# A nanobody against an anti-sigma factor antagonist

The surface this nanobody covers is a patch of strands and loops on an anti-sigma factor antagonist from Campylobacterota. It takes in the target's N-terminus, a loop bearing a phenylalanine and the edge of a helix near the C-terminus, mixing hydrophobic side chains with polar ones.

Target sequence: MSISTTDLKKSKKITLLVQKFDVSNMQEIKQKINKEIKSKNSDIVIDLSFVSFLDSSGLSVLIATFKQLNAKKKKLQLCGLQEQPLELLKITQLHKIFTVINDCNSVQ

Starting nanobody: QVQLVESGGGPVEAGGSLRLSCAASGRTGNILYMAWFRQAPGKEREFLSVLRWINGYTSIADSVKGRFTMSRDPAKITVYLQMNGLKPEDTAVYYCAAFDARYSSSHGVGFDFQDWGQGTQVTVSS

Predicted complex (target, then binder):
């Protein structure tokens, strides 16, 4: 099992249940996220609280998710970023594109 | 080296509740995550829940969402699994696991936990 889902008041939260989000699992996670987007027309929160490592493959899934939701006029939020994944977003300047929330408990 | 000891299992009637405990000892200062798993006879080990140790944030598997909750007591270095609405299909050995930040996990589908308890039997009768 690589994801878990939670229905919030205004959005659906998808929690990544992997220590690393990288080339080894990006295809599986991408497919599961796509199923959740297709099954529900809502804003999406990706919970990265348990992800200690993110590489360019994992990042490509987040970019694809953002583009897919934007095409449906829906928002993507990221929450719970640990140090290395946040550093990757800053180095790539994607922190300016993604909505980053520190506390996953504060999302609605 | 983290030692994990589960307790609180046993027989319970369907619809009942149990609270499992897992006390951690030894070199616990670098625990990043703690988790609950179970294994029913003839089945693969099933992930149930994970807790991020520094702040107690948890996630629960879809299969038990709404019935099971995970929590911690940081003073006792202990995690709990509260199990409500138990069903015969919940019958299994329940394991606690810990992930130490110093270990390099090399194979990354799911969680690759290094320390495991011996397990506690939960038997749910109809």
């Amino acid at each position: 099992m690589s994801i878990s889902t939670t229905d919030l008041k205004k959005s659906k939260k998808i929690t990544l249940l992997v220590q690393k989000f990288d080339v080894s699992n990006m295809q599986e996670i991408k497919q599961k996220i796509n199923k959740e987007i297709k099954s529900k027309n809502s804003d999406i929160v990706i919970d990265l609280s348990f992800v200690s490592f993110l590489d360019s493959s994992g990042l490509s899934v987040l970019i694809a998710t953002f583009k897919q939701l934007n095409a449906k006029k829906k928002k993507l939020q990221l929450c719970g970023l640990q140090e290395q994944p946040l550093e990757l977003l800053k180095i790539t300047q994607l922190h300016k594109i993604f909505t980053v929330i520190n506390d996953c408990n504060s999302v609605q | 080296q983290v030692q994990l000891v589960e307790s609180g299992g046993g027989p319970v009637e369907a619809g009942g509740s149990l609270r499992l405990s897992c006390a951690a000892s030894g070199r616990t200062g670098n625990i990043l995550y703690m988790a609950w798993f179970r294994q029913a006879p003839g089945k693969e080990r099933e992930f149930l829940s994970v807790l991020r140790w520094i702040n107690g944030y948890t996630s629960i598997a879809d299969s038990v969402k709404g019935r099971f909750t995970m929590s911690r007591d940081p003073a006792k270095i202990t995690v709990y699994l509260q199990m409500n609405g138990l069903k015969p299909e919940d019958t299994a050995v329940y394991y606690c696991a810990a992930f130490d930040a110093r270990y390099s996990s090399s194979h990354g589908v799911g969680f690759d936990f290094q320390d495991w308890g011996q397990g506690t039997q939960v038997t749910v009768s109809s």

At the outset, binder Tyr33 in CDR1 and Val50, Arg52, Tyr57 and Ser59 in CDR2 gather around target Phe50. The binder's framework meets the target's N-terminal stretch through Phe47, Ala61, Asp62 and Lys65, while Phe99 and Phe111 in CDR3 lie against the loop carrying target Gln19.

Numbering runs sequentially along each chain, without an antibody scheme, and all changes are in the binder. Every structure and effect on binding described here is computed, with no laboratory measurement behind it.

## Round 1: p.Tyr57Phe

The p.Tyr57Phe variant is predicted to be a far weaker binder than the starting design. Binder Tyr57 hydrogen-bonds to target Lys13 and Asp47 and rests against Asp47, Ser49, Phe50, Cys104 and Asn105. Phenylalanine lacks only the hydroxyl, yet the nanobody can no longer be placed reliably, which suggests that this polar tip anchors the ring. The starting sequence remains the working design.

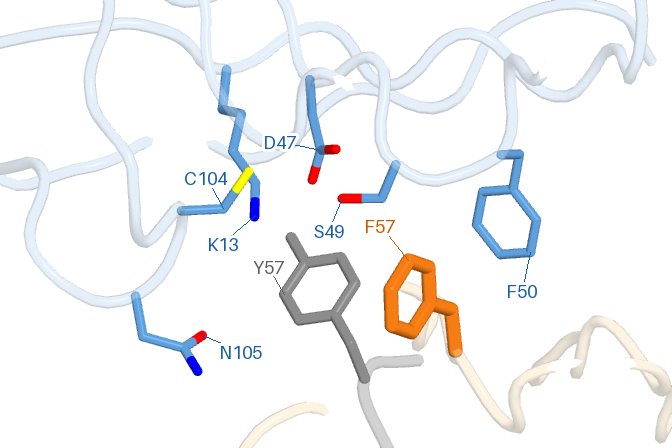
The p.Tyr57Phe change, with the old side chain gray, the new one orange, and target Lys13, Asp47, Ser49, Phe50, Cys104 and Asn105 blue. The close-ups each come from a single predicted structure, whose polar contacts are dashed; the description keeps to bonds found in a majority of the models.

## Round 2: p.Ser105Val

The model says p.Ser105Val leaves the interface about as strong as before. Ser105 in CDR3 only grazes target Lys20, whereas valine packs against target Gln19 and Lys20, and binder Lys65 gains a hydrogen bond to target Thr6. The added contact brings no clear benefit, and serine stays.

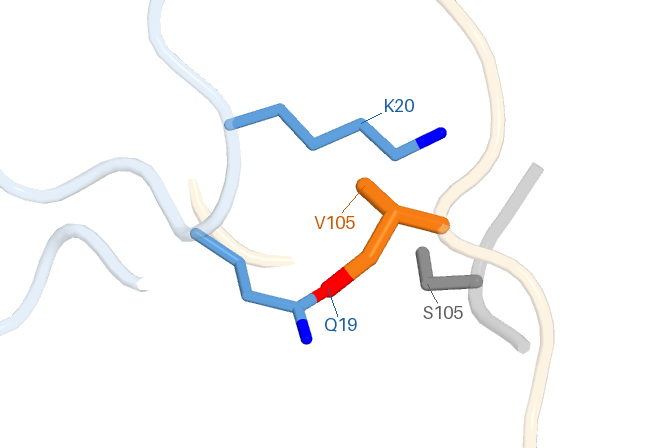
The p.Ser105Val change beside target Gln19 and Lys20.

## Round 3: p.Gly108Glu

With p.Gly108Glu, predicted affinity stays roughly level with the working design's. Gly108 in CDR3 brushes target Ser24 and Asn25, and glutamate finds no lasting partner, perhaps because its charge stays in solvent. The change is not kept.

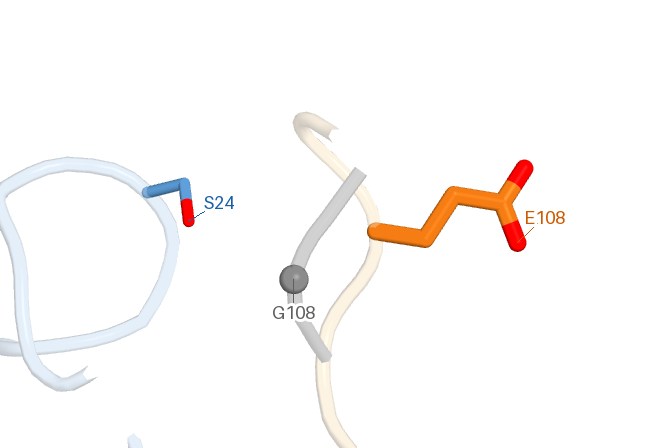
The p.Gly108Glu change near target Ser24.

## Round 4: p.Leu51Phe and p.Gly108Tyr

The variant carrying p.Leu51Phe and p.Gly108Tyr is expected to bind far more weakly than the working design. Both original residues are marginal contacts, Leu51 in CDR2 with target Phe50 and Gly108 in CDR3 with target Ser24 and Asn25. With the aromatic replacements, no dependable binding mode emerges. This round alone cannot divide the blame, and both are dropped.

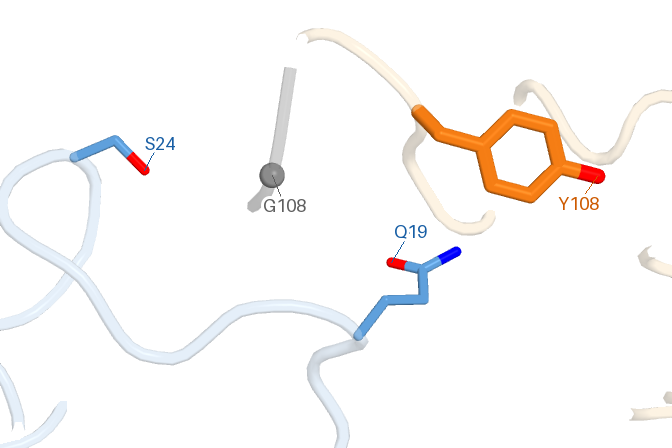
The p.Gly108Tyr change near target Gln19 and Ser24, with the variant superposed on the earlier design's pose.

## Round 5: p.Leu51Phe

According to the model, p.Leu51Phe alone greatly weakens the interface, enough to account for the previous result. Binder Leu51 hardly reaches target Phe50, so lost contact does not explain why the pose becomes uncertain. This position usually faces into a nanobody's fold, where a bulky ring could distort the strand carrying Val50 and Arg52. Leucine is retained.

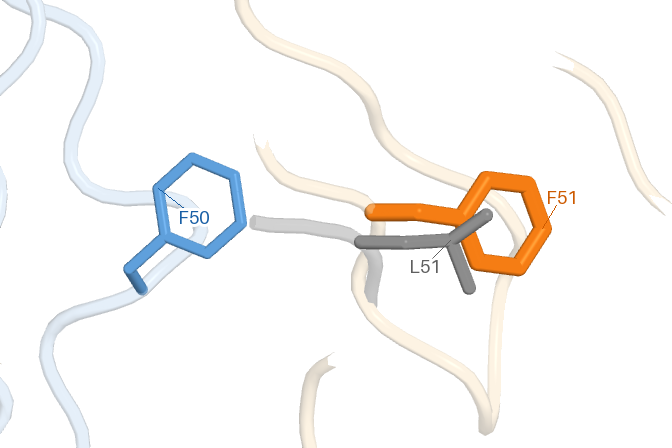
The p.Leu51Phe change with target Phe50.

## Round 6: p.Leu51Phe and p.Ser59Gln

When p.Leu51Phe is paired with p.Ser59Gln, computed affinity sinks below the working design's. Binder Ser59 originally sits against target Phe50, which binder Leu51 only skims. The loss is milder than with p.Leu51Phe alone, so glutamine may compensate in part, but the placement is too uncertain to show how. Neither change goes forward.

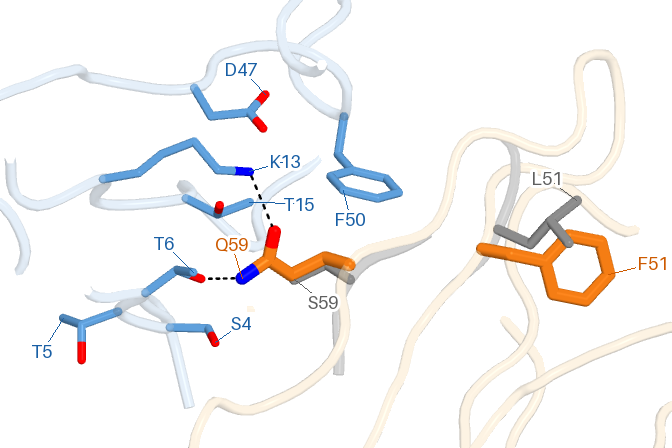
The p.Ser59Gln and p.Leu51Phe changes with target Ser4, Thr5, Thr6, Lys13, Thr15, Asp47 and Phe50.

## Round 7: p.Arg52Pro

The p.Arg52Pro variant is modelled as a much weaker binder than the working design. The long side chain of binder Arg52 lies against target Phe50 and Gln82, and with proline the complex has no well-defined arrangement. Proline shortens the side chain, removes a backbone NH and constrains CDR2, any of which could be responsible. Arginine stays.

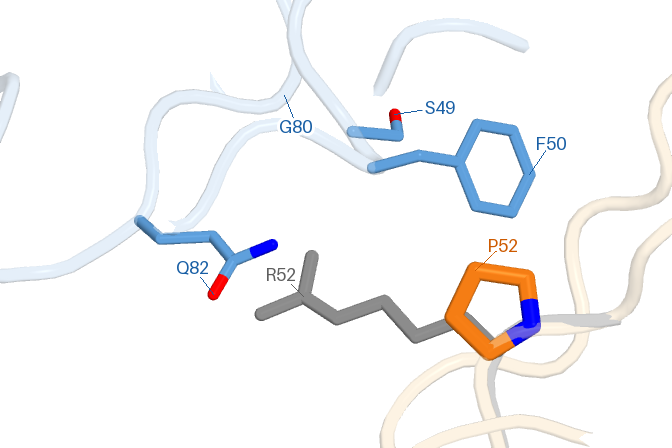
The p.Arg52Pro variant overlaid on the earlier design's pose, with target Ser49, Phe50, Gly80 and Gln82.

## Round 8: p.Thr58Ser and p.Gly108Leu

The model says p.Thr58Ser and p.Gly108Leu together strengthen the interface. The contacts do not explain why: Ser58 in CDR2 grazes target Phe50 just as threonine does, and binder Leu108 gives up glycine's faint contact with target Ser24 and Asn25 without settling elsewhere. Neither change is tested alone, so the credit belongs to the pair. Both enter the working design.

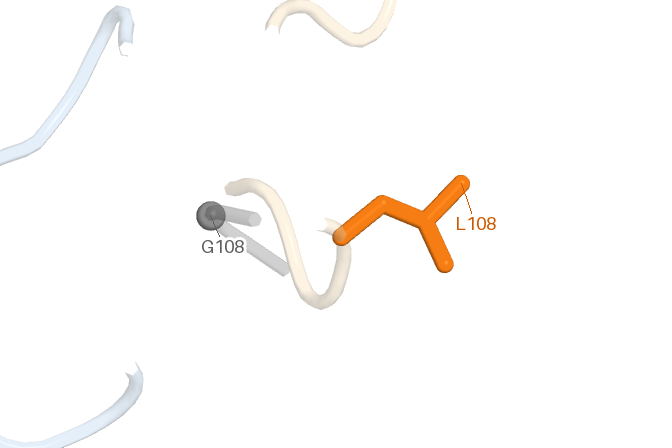
The p.Gly108Leu change, with the old binder superposed on the new pose and no target residue near enough to draw.

## Round 9: p.Arg52Trp and p.Tyr57Met

With p.Arg52Trp and p.Tyr57Met, expected affinity falls far below that of the new working design. There, binder Arg52 hydrogen-bonds to the backbone of target Gly80 besides contacting Phe50 and Gln82, and binder Tyr57 still bonds to target Lys13 and Asp47. The more hydrophobic replacements probably cannot reproduce these polar interactions, and no trustworthy pose is found. Their separate effects are unknown, and both are discarded.

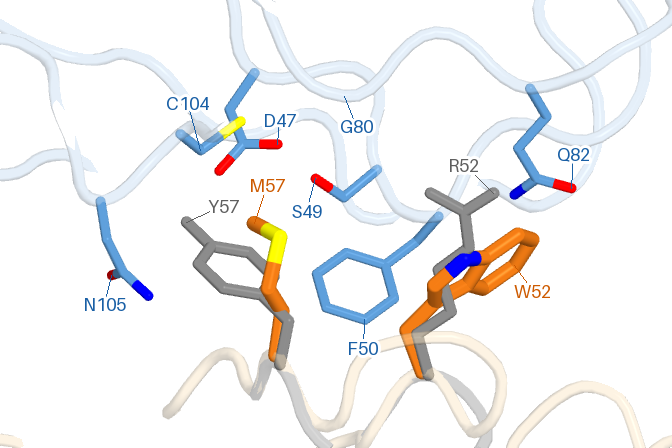
The p.Tyr57Met and p.Arg52Trp changes overlaid on the earlier design's pose, with target Asp47, Ser49, Phe50, Gly80, Gln82, Cys104 and Asn105.

## Round 10: p.Leu51Arg

The p.Leu51Arg variant is predicted to bind much more weakly than the working design. As with phenylalanine, replacing a residue that scarcely meets target Phe50 leaves the whole binding mode in doubt. An inward-facing site that accepts neither a ring nor a charge would fit both results. Leucine remains.

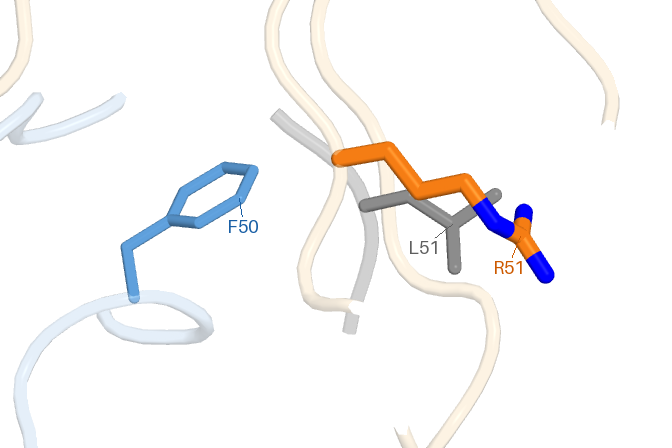
The p.Leu51Arg change with target Phe50.

## Round 11: p.Tyr57Lys

In the model, p.Tyr57Lys severely weakens the interface. Tyrosine bridges target Lys13 and Asp47 while laying its ring against target Phe50. Lysine could in principle pair with the aspartate, but it has no ring and may be repelled by target Lys13. The variant finds no convincing position and is set aside.

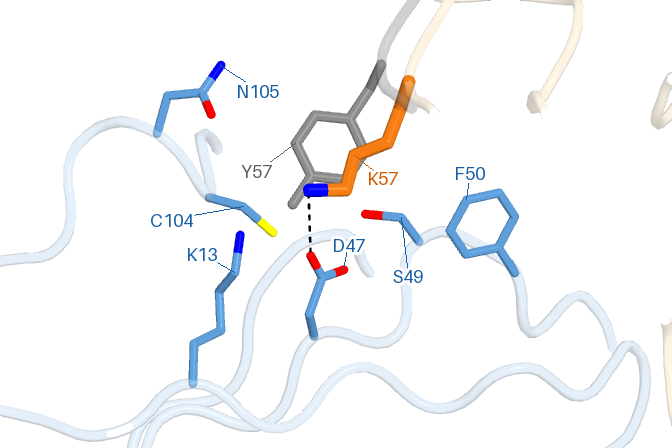
The p.Tyr57Lys change among target Lys13, Asp47, Ser49, Phe50, Cys104 and Asn105.

## Round 12: p.Tyr57Ile

The p.Tyr57Ile variant's computed affinity drops far below the working design's. Isoleucine loses the hydrogen bonds to target Lys13 and Asp47 and keeps only glancing contact with target Ser49, Phe50 and Asn105. The site appears to need reach, a flat ring and a hydroxyl together, and tyrosine stays.

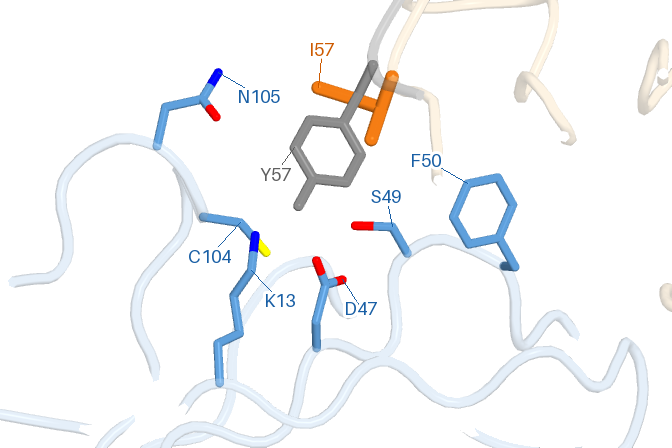
The p.Tyr57Ile change among target Lys13, Asp47, Ser49, Phe50, Cys104 and Asn105.

## Round 13: p.Val50Ala

The p.Val50Ala variant is expected to be a far weaker binder than the working design. Alanine, like valine, contacts target Phe50, but binder Tyr33 loses its hydrogen bond to target Gln82. Trimming the valine plausibly loosens the fit around the target's ring and lets neighbouring side chains slip. Valine is kept.

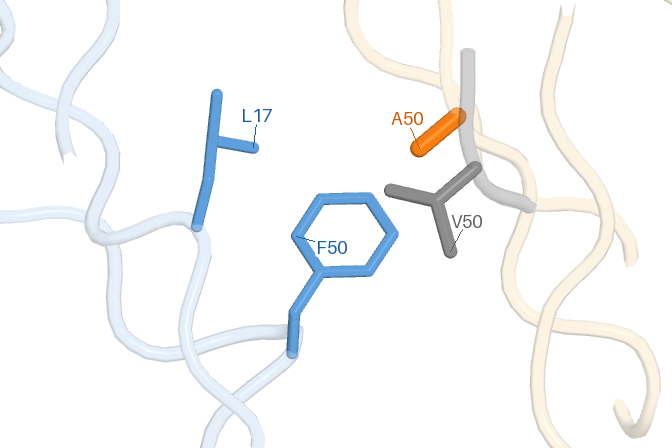
The p.Val50Ala change beside target Leu17 and Phe50.

## Round 14: p.Val109Thr

The model has p.Val109Thr strengthening the interface. Val109 in CDR3 has no persistent contact, whereas threonine hydrogen-bonds to the backbone of target Met1 and packs against target Met1 and Leu17. The two side chains have nearly the same shape, so the new hydroxyl is the likely cause, perhaps by tethering this part of the loop. The change joins the working design.

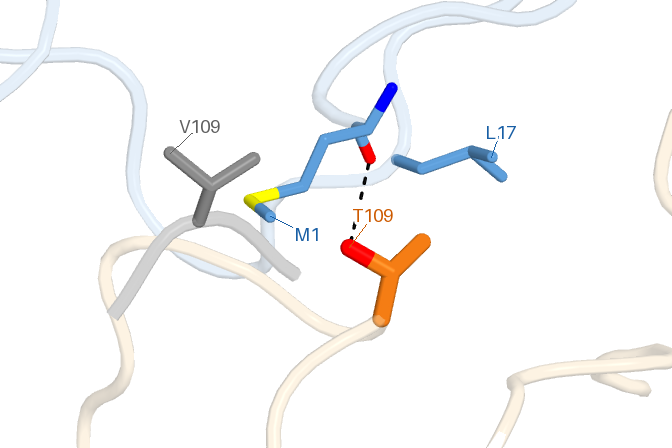
The p.Val109Thr change beside target Met1 and Leu17, with the old binder superposed on the new pose.

## Round 15: p.Leu108Phe

With p.Leu108Phe, predicted affinity falls below the working design's. Now that binder Thr109 is present, its neighbour Leu108 is well seated, making a backbone-to-backbone hydrogen bond with target Leu17 and nestling against Leu17, Val18, Gln19 and Phe50. Phenylalanine keeps most of that packing but loses the bond and the contact with target Phe50.

Binder Tyr33 also loses its packing against target Gln19, binder Ser105 its bond to that residue's backbone, and binder Ser106 its bond to target Ser24, although binder Ala61 gains contact with target Met1. The ring seems too bulky for the loop to lie close, and leucine stays.

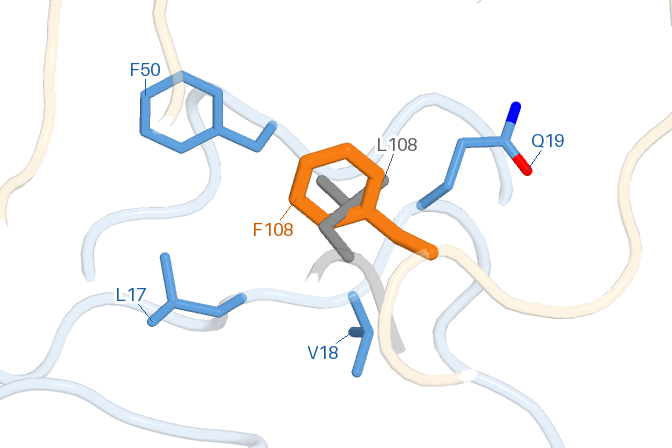
The p.Leu108Phe change with target Leu17, Val18, Gln19 and Phe50.

## Round 16: p.Tyr33Val

The p.Tyr33Val variant is modelled as a weaker binder than the working design. Binder Tyr33 lies against target Gln19 and Phe50 and hydrogen-bonds to target Gln82 and the Phe50 backbone. Valine, short and nonpolar, only just reaches that phenylalanine, and the nanobody shifts.

In the shifted pose, binder Phe47 meets target Ser4, binder Ser59 leaves target Phe50 to bond with Thr15, and the backbone of binder Ile60 bonds to target Thr6. Binder Asp62 and Lys65 lose their bonds to target Ser4. Tyrosine thus seems to help set the orientation, and it is retained.

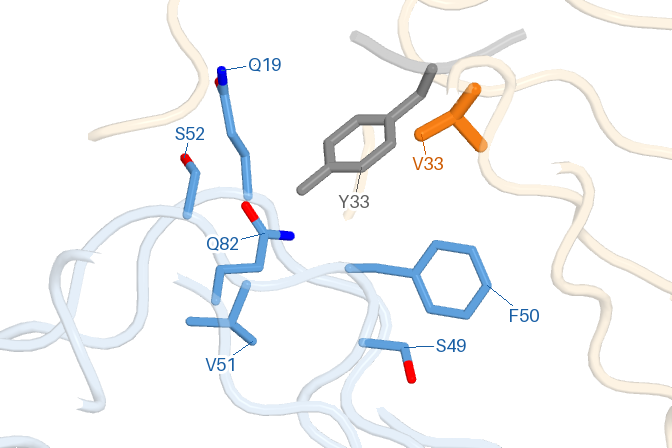
The p.Tyr33Val change with target Gln19, Ser49, Phe50, Val51, Ser52 and Gln82.

## Round 17: p.Ser105Leu

The model says p.Ser105Leu weakens the interface. Binder Ser105, peripheral when valine is tolerated in round 2, now pairs its backbone with those of target Gln19 and Lys20. Leucine keeps a bond from its backbone to target Gln19 but loses that pairing, and binder Ser106 releases target Ser24. The closer approach probably leaves little room for a large side chain, and the change is dropped.

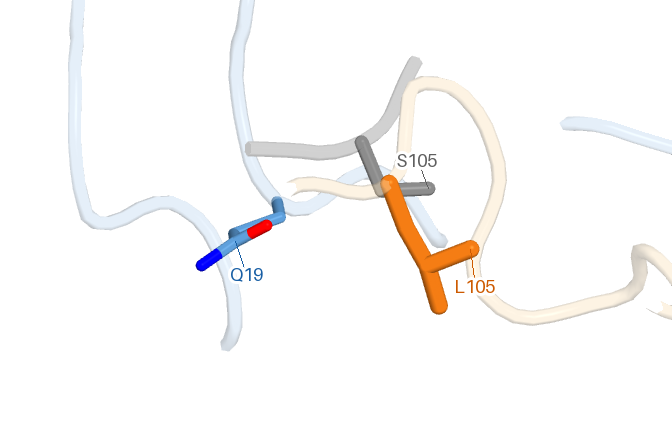
The p.Ser105Leu change beside target Gln19.

## Round 18: p.Ile54Asp

The p.Ile54Asp variant's predicted affinity rises above the working design's. Neither residue at this CDR2 position holds a contact with the target. Binder Arg52, however, gains a hydrogen bond to the backbone of target Ser49, while binder Phe47 parts from target Leu17 and binder Ser106 loses its bond to target Ser24. Aspartate suits exposed turns and may steady the loop or orient the arginine, though the contacts do not establish this. The change is carried forward.

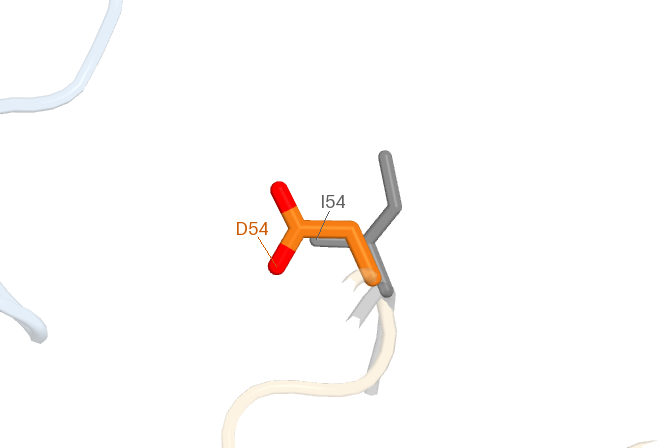
The p.Ile54Asp change, with no target residue near enough to draw.

## Round 19: p.Ser105Lys

The p.Ser105Lys variant is predicted to be a far weaker binder than the working design. Serine's backbone bonds to target Gln19 and Lys20 vanish, lysine makes no stable contact, and binder Leu108 comes away from target Leu17 and Val18. New contacts from binder Phe47 to target Leu17, and from binder Ile60 and Asp62 to target Ser4, do not make up the loss. Bulk may again be the trouble, compounded by positive charge near target Lys20. Serine stays.

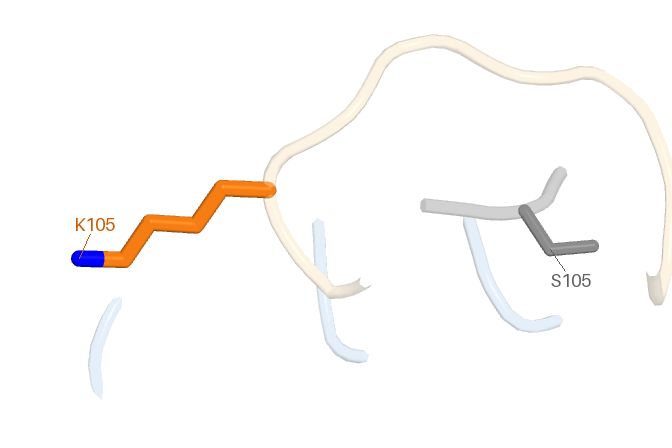
The p.Ser105Lys change, with the old binder superposed on the new pose and no target residue near enough to draw.

## What this target wants from a binder

The best design overall comes from round 18 and carries p.Thr58Ser, p.Gly108Leu, p.Val109Thr and p.Ile54Asp. It is predicted to bind far better than the starting nanobody, and its interface is modelled with confidence.

Final sequence: QVQLVESGGGPVEAGGSLRLSCAASGRTGNILYMAWFRQAPGKEREFLSVLRWDNGYSSIADSVKGRFTMSRDPAKITVYLQMNGLKPEDTAVYYCAAFDARYSSSHLTGFDFQDWGQGTQVTVSS

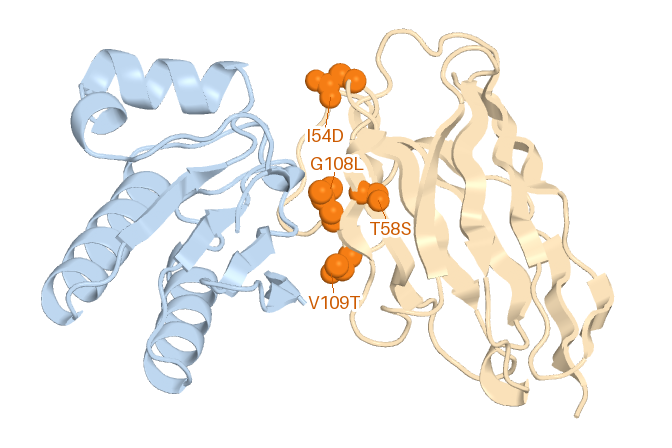
The whole final complex, with the target pale blue, the binder pale orange and the side chains that differ from the start as orange spheres.

The predictions favor a close-fitting collar around target Phe50, built from binder Tyr33, Val50, Arg52, Tyr57 and Ser59. Binder position 57 does best with tyrosine, whose ring packs while its hydroxyl reaches target Lys13 and Asp47, and position 33 uses the same chemistry toward target Gln82. Binder position 50 prefers valine's bulk to alanine, and arginine at 52 combines packing with bonds to the backbone of target Ser49 and Gly80. Nearby in the binder, leucine at 51 and aspartate at 54 appear to help indirectly, while framework Asp62 and Lys65 hold target Ser4.

In CDR3, the predictions favor side chains that let the loop lie along target Leu17 to Lys20: a small serine at 105, leucine at 108 and threonine at 109, which also bonds to target Met1. Binder Phe99 and Ser104 meet target Gln19, binder Ser106 bonds to target Asn25 and binder His107 to target Glu28, though no alternatives are tested there.

The binder changes to avoid, on these predictions, are those that remove the ring or hydroxyl at 57, shrink 33 or 50, put proline at 52, bring an aromatic ring or positive charge to 51, or crowd the seated CDR3 at 105 and 108.